# A helical minibinder against a GNAT family N-acetyltransferase

The target was a GNAT family N-acetyltransferase from the Bacteroidota/Chlorobiota group, possibly a single domain of the protein. Its site combined a loop and helix near the N-terminus with a helical stretch further along the chain, presenting both hydrophobic and polar side chains.

Target sequence: MTIRQATVADYDRIAQLFRNTILNVNIRHYSPEQVKVWSERVKDTPRWLRKITDQYFLLVEDGDELQGMGSITPDGYLDMMYVSHLHQGKGIARMLVEKLEAFARKREVSLIRVDVSLTARPFFERMGFRIVRPQKVEMDGLIFDNFVMEKQL

Starting binder, 67 residues: SLREDVRRFFLIAAFLLILMAEYRERRAKGPNTKKERRELAELEENIARVSRQAVEQFEKVLRRLRQ

All structures and binding outcomes here came from computation rather than experiment. Each variant applied several swaps to the best design so far, the incumbent, and was compared with it.

## Helix 1 and the neighbouring face of helix 2

The first variant was R7E/I18L/Q57L. Binder Arg7 had formed a salt bridge with target Asp12, while Ile18 grazed target Pro46 and Arg50, and Gln57 grazed target Ala9. The swaps likely disfavored complex formation. No reliable binding pose emerged, possibly because Glu7 put a negative charge near the target's aspartate.

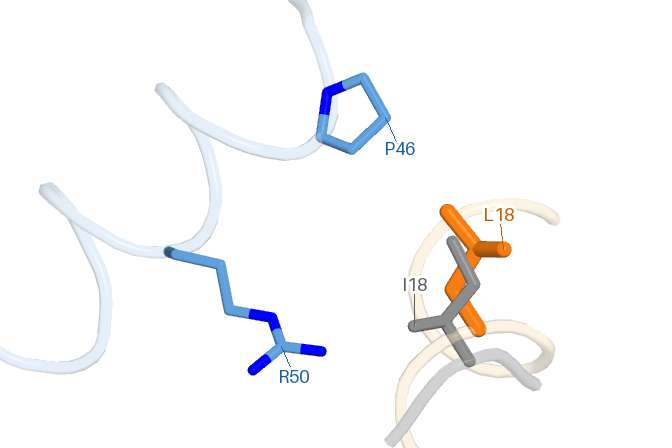
I18L beside target Pro46 and Arg50, with the old side chain gray, the new one orange and target residues blue. Throughout, dashed lines are the polar contacts of just the one model drawn; the text goes by what most predictions agree on, which may be fewer bonds.

L11V/F15L changed binder Leu11, which had rested against target Tyr11, Thr45 and Leu49, and Phe15, which had covered target Val8, Leu49, Arg50 and Thr53. The pair was predicted to make a poorer binder. Its placement was uncertain, and the smaller side chains may have underfilled this largely hydrophobic patch.

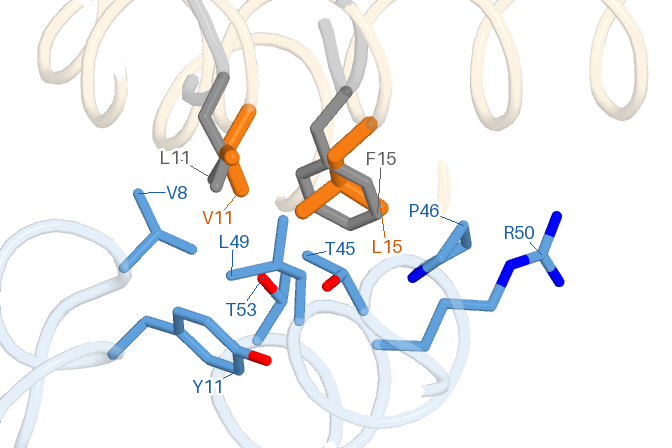
L11V and F15L with target residues including Val8, Tyr11, Leu49 and Arg50.

I12V/F15S/N46Y altered binder Phe15 again, along with Ile12, which lay on target Val8 and Ala9, and Asn46, which touched target Thr53 and hydrogen-bonded to target Asp54. The complex was likely looser than the incumbent's. No dependable pose was found; losing the aromatic ring or the hydrogen bond could each have contributed.

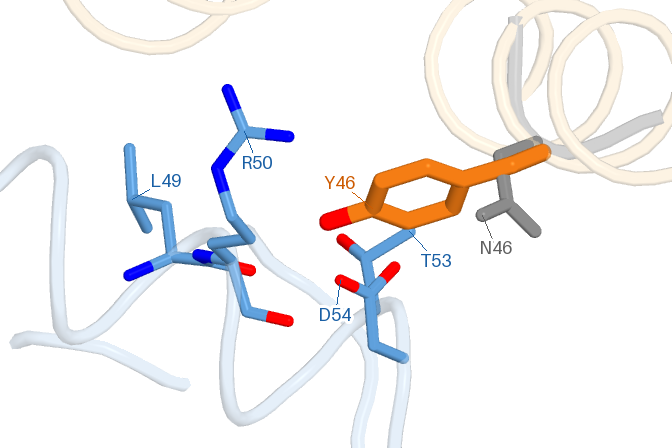
N46Y laid onto the incumbent's pose, near target Thr53 and Asp54.

E22V/R49Q replaced binder Glu22, the salt-bridge partner of target Arg50, and Arg49, which only brushed target Thr53. With these swaps, binding was likely to be poorer. The binder could not be placed with confidence, plausibly because valine offered the target's arginine no opposite charge.

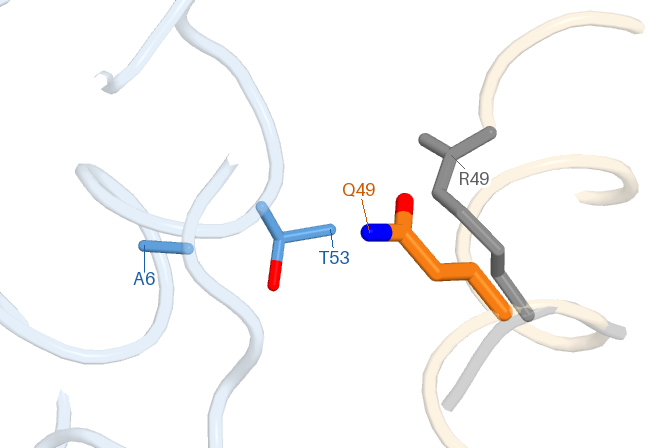
R49Q laid onto the incumbent's pose, with target Ala6 and Thr53.

I12V/R49K trimmed binder Ile12 where it met target Val8 and Ala9, and exchanged Arg49, beside target Thr53, for another basic residue. Against the incumbent, it likely won on binding by a wide margin, and both swaps were carried forward. Val12 kept the same partners and Lys49 hydrogen-bonded to the backbone of target Thr53, although Leu11 lost its packing against target Thr45, as did Gln53 against target Val8. The new bond or a closer fit around valine may have been responsible; neither swap was tested alone.

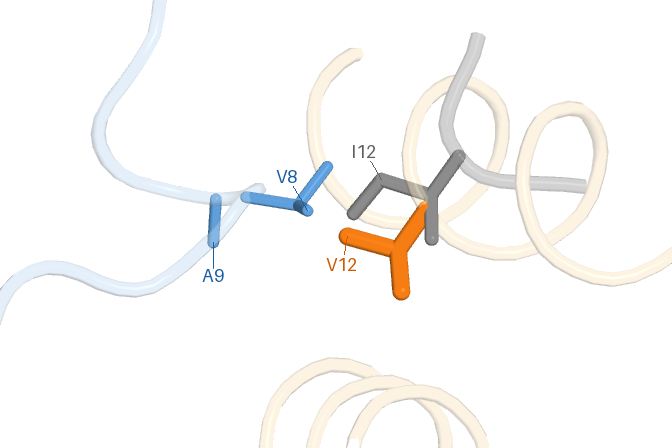
I12V beside target Val8 and Ala9.

## The hydrophobic patch and target Asp12

R8Y/V50I changed binder Arg8, which had formed a salt bridge with target Asp12, and Val50, in marginal contact with target Thr53. It likely disfavored complex formation strongly. The pose was unresolved, and the loss of the charge pair was a plausible cause.

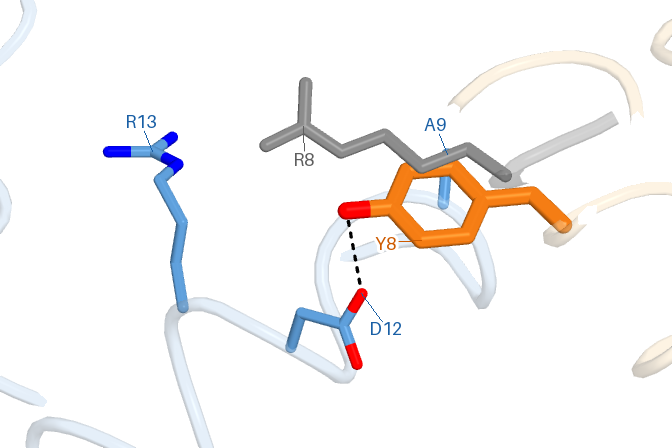
R8Y with target Ala9, Asp12 and Arg13.

L11M/L19M put methionine in place of binder Leu11, by then seated against target Val8, Tyr11 and Leu49, and Leu19, which grazed target Arg50. It was predicted to leave a much poorer binder. Met11 kept target Tyr11 and Leu49 but lost Val8, while Met19 only brushed target Thr53. A flexible, unbranched chain may have filled the patch less well than leucine.

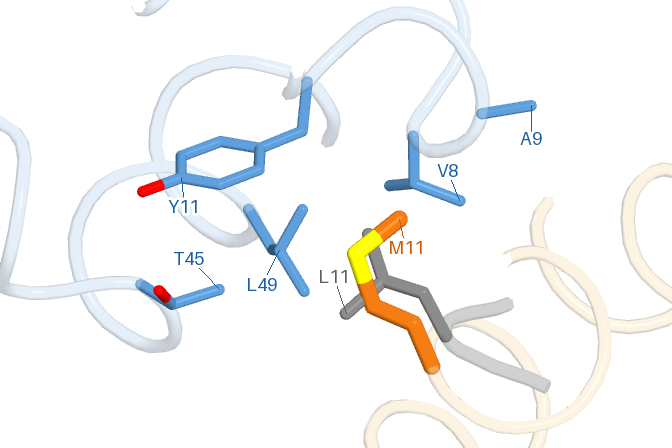
L11M among target residues including Val8, Tyr11 and Leu49.

R8N/F15L replaced binder Arg8, paired with target Asp12, and Phe15, lying on target Val8, Leu49 and Arg50. The complex was likely far looser than the incumbent's. No trustworthy pose remained, perhaps because a salt bridge and a broad aromatic surface were removed together.

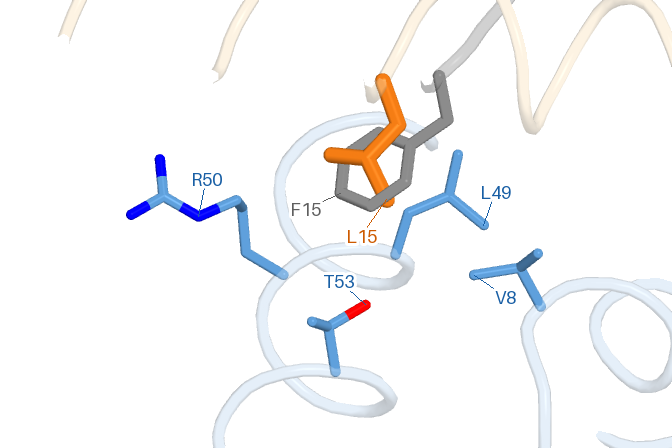
F15L with target Val8, Leu49, Arg50 and Thr53.

R8K/L11I made conservative swaps at the binder arginine facing target Asp12 and the leucine on target Val8, Tyr11 and Leu49. Binding was likely to be poorer. Lys8 lay against target Ala9 without the salt bridge, Ile11 lost target Val8, and binder Gln53 lost its hydrogen bond to that valine's backbone. Matching charge and hydrophobicity was apparently insufficient when reach and branching differed.

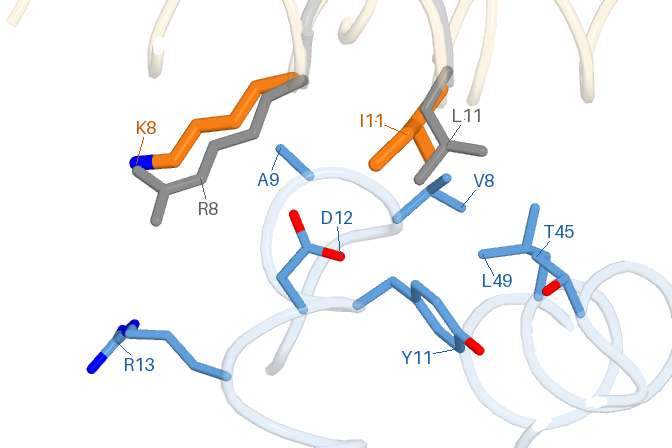
R8K and L11I with target residues including Val8, Ala9, Tyr11, Asp12 and Leu49.

## Around target Thr7, Val8 and Ala9

L11F/F15E/Q53D changed binder Leu11 and Phe15, both on target Val8 and Leu49, and Gln53, which touched target Thr7 and hydrogen-bonded to the target's Val8 backbone. It likely lost heavily on binding. There was no reliable pose to inspect, but crowding at position 11, a charge on the hydrophobic patch and a shorter side chain at 53 were all possible causes.

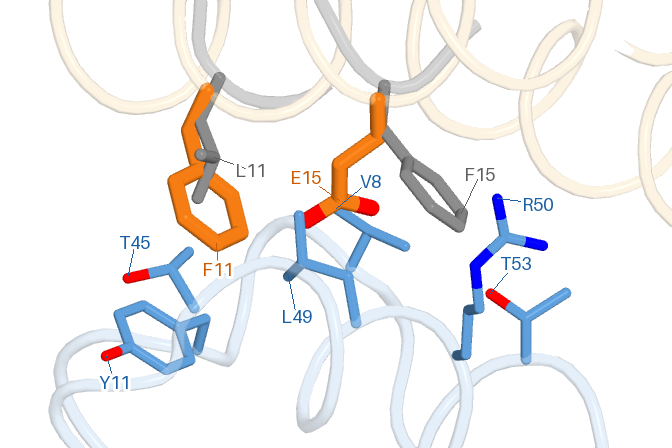
L11F and F15E laid onto the incumbent's pose, near target Val8, Tyr11, Leu49 and Arg50.

E22D/Q53Y shortened the binder's acidic partner for target Arg50 and replaced the glutamine beside target Thr7 and Val8 with an aromatic residue. The pair likely disfavored complex formation to a large degree, and its placement was uncertain. Aspartate may have fallen short of the arginine, and tyrosine may have been unable to reproduce the backbone hydrogen bond.

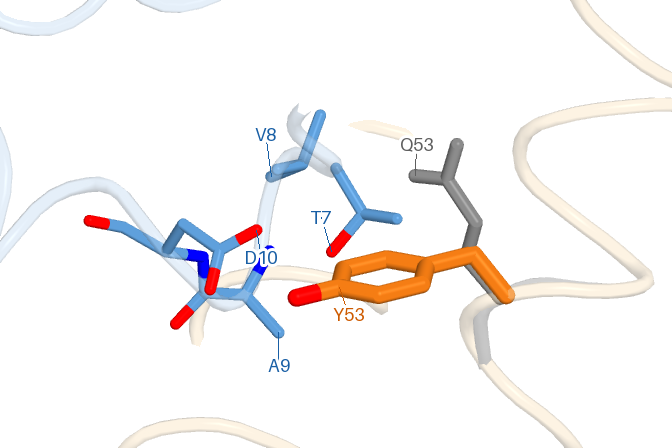
Q53Y laid onto the incumbent's pose, beside target Thr7, Val8, Ala9 and Asp10.

R8A/Q57L exchanged binder Arg8, bridged to target Asp12, and Gln57, which skimmed target Ala9. A far poorer binder was predicted. Leu57 settled against target Ala9, but Ala8 scarcely reached that residue and Val12 lost it, while Leu11 lost target Tyr11 and Leu49. The arginine may have helped to hold helix 1 in position.

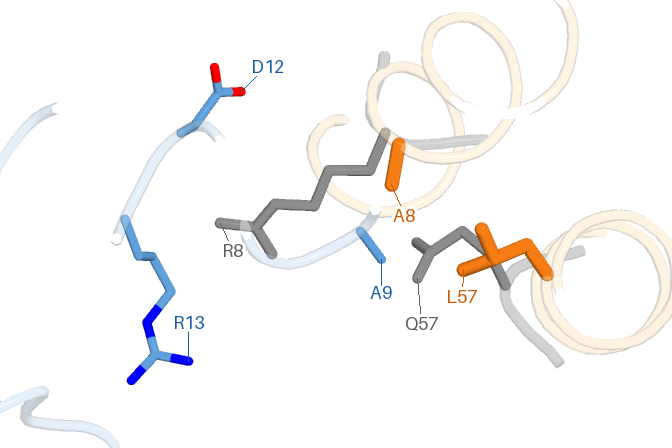
R8A and Q57L with target Ala9, Asp12 and Arg13.

I18E/Q57M altered two lightly engaged binder residues, Ile18 near target Arg50 and Gln57 near target Ala9. The complex was likely looser than the incumbent's. Glu18 only grazed target Pro46. Binder Met57, Arg8 and Gln53 gained packing against target Ala9, Asp12 and Val8, respectively, but binder Glu4 approached the like-charged Asp12. Binder Leu11 and Val12 lost the same contacts as in the preceding variant, this time with Arg8 present, suggesting that a hydrophobic residue at 57 could itself shift the binder.

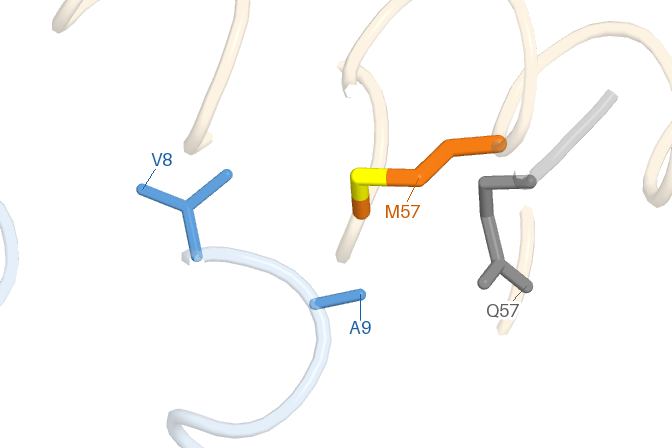
Q57M beside target Val8 and Ala9.

V12M/F15E enlarged binder Val12, on target Val8 and Ala9, and put an acid in place of Phe15, on target Val8, Leu49 and Arg50. Binding was likely to be much poorer. No dependable pose emerged. Burying a carboxylate probably cost more than the nearby arginine could repay, and methionine may have added crowding.

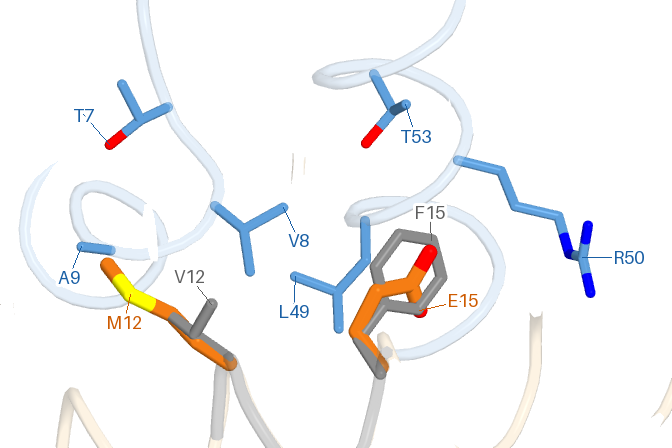
V12M and F15E laid onto the incumbent's pose, near target Val8, Ala9, Leu49 and Arg50.

## The Thr53–Asp54 edge of the target and the binder's periphery

F15Y/L65A added a hydroxyl to the binder ring covering target Val8, Leu49 and Arg50, and shortened Leu65, which had no lasting target contact. It likely tied on binding, and the incumbent stayed. Tyr15 kept target Val8 and Leu49 while trading Arg50 for Thr53, suggesting that either aromatic ring could serve.

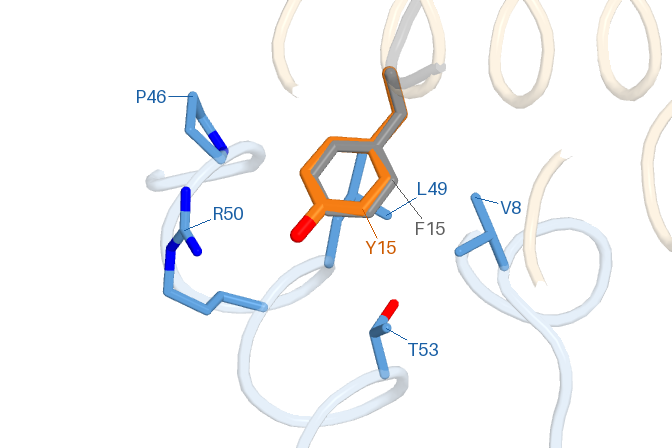
F15Y with target Val8, Pro46, Leu49, Arg50 and Thr53.

R7K/E44G changed binder Arg7 and Glu44. Neither touched the target consistently in the incumbent, despite Arg7's salt bridge in the starting design. The swaps likely favored complex formation and were kept. Neither new residue made a persistent contact, so the contacts did not explain the gain.

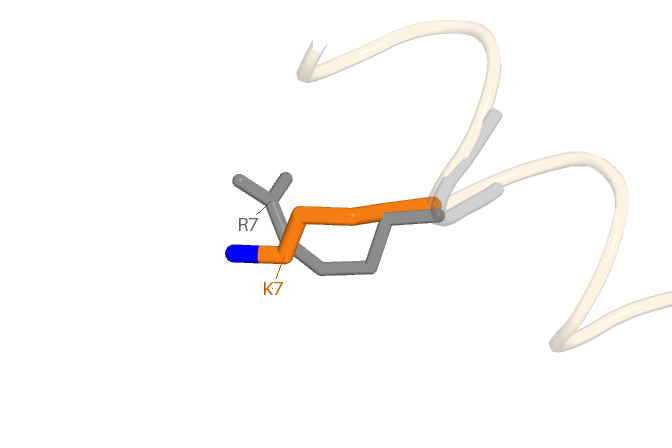
R7K, with no target residue close enough to be drawn.

E4T/E42H/L65A replaced binder Glu4, Glu42 and Leu65, none of which had a stable target contact. It was predicted to make a better binder and became the incumbent. His42 hydrogen-bonded to target Asp54, Thr4 brushed target Asp12, and Ala65 remained unengaged. The new bond and the removal of negative charge near two target aspartates may both have helped.

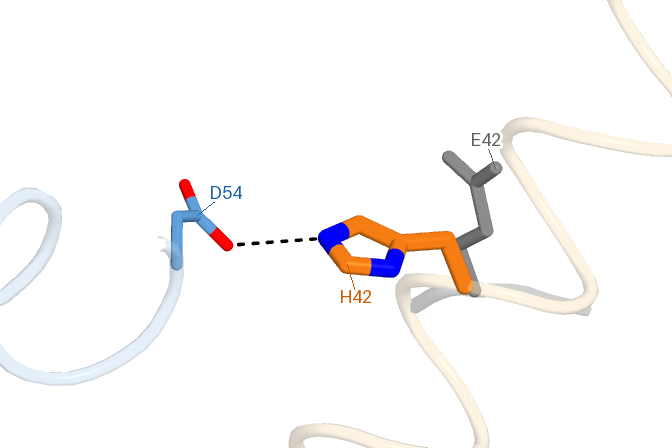
E42H beside target Asp54.

## The interface as a whole

The best design carried E4T/R7K/I12V/E42H/E44G/R49K/L65A. It was predicted to bind far better than the starting design, with a confidently modelled interface.

Final sequence: SLRTDVKRFFLVAAFLLILMAEYRERRAKGPNTKKERRELAHLGENIAKVSRQAVEQFEKVLRRARQ

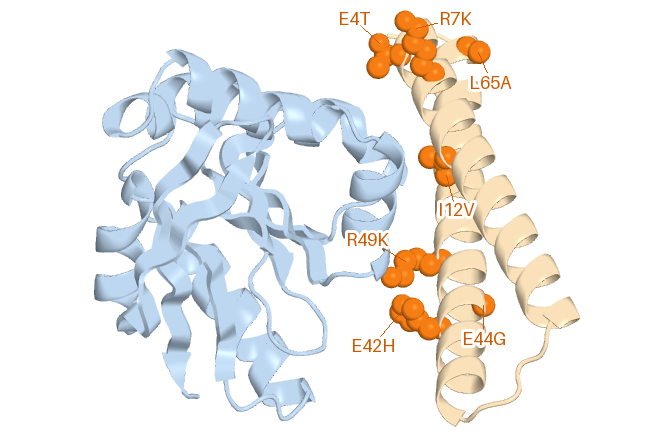
The final complex, with the target pale blue, the binder pale orange and side chains that differ from the start as orange spheres.

On binder helix 1, the predictions favored a closely fitted hydrophobic centre: leucine at 11 against target Tyr11 and Leu49, compact valine at 12 against target Val8 and Ala9, and an aromatic ring at 15 over target Val8 and Leu49. Salt bridges flanked it, from binder Arg8 to target Asp12 and from binder Glu22 to target Arg50. Every variant that replaced Arg8 was predicted to bind less well, even though this arginine sat near target Arg13 in the final model.

On helix 2, they favored polar side chains: Gln53 and Lys49 bonding to the backbone of target Val8 and Thr53, respectively, His42 and Asn46 bonding to target Asp54, and Gln57 resting on target Ala9.

The predictions disfavored variants with a nonaromatic residue at binder position 15, a reshaped side chain at 11, a shortened or neutralized salt-bridge partner, a replacement for Gln53, or a hydrophobic residue at 57. Because the swaps always came in groups, these single-position preferences remained inferences.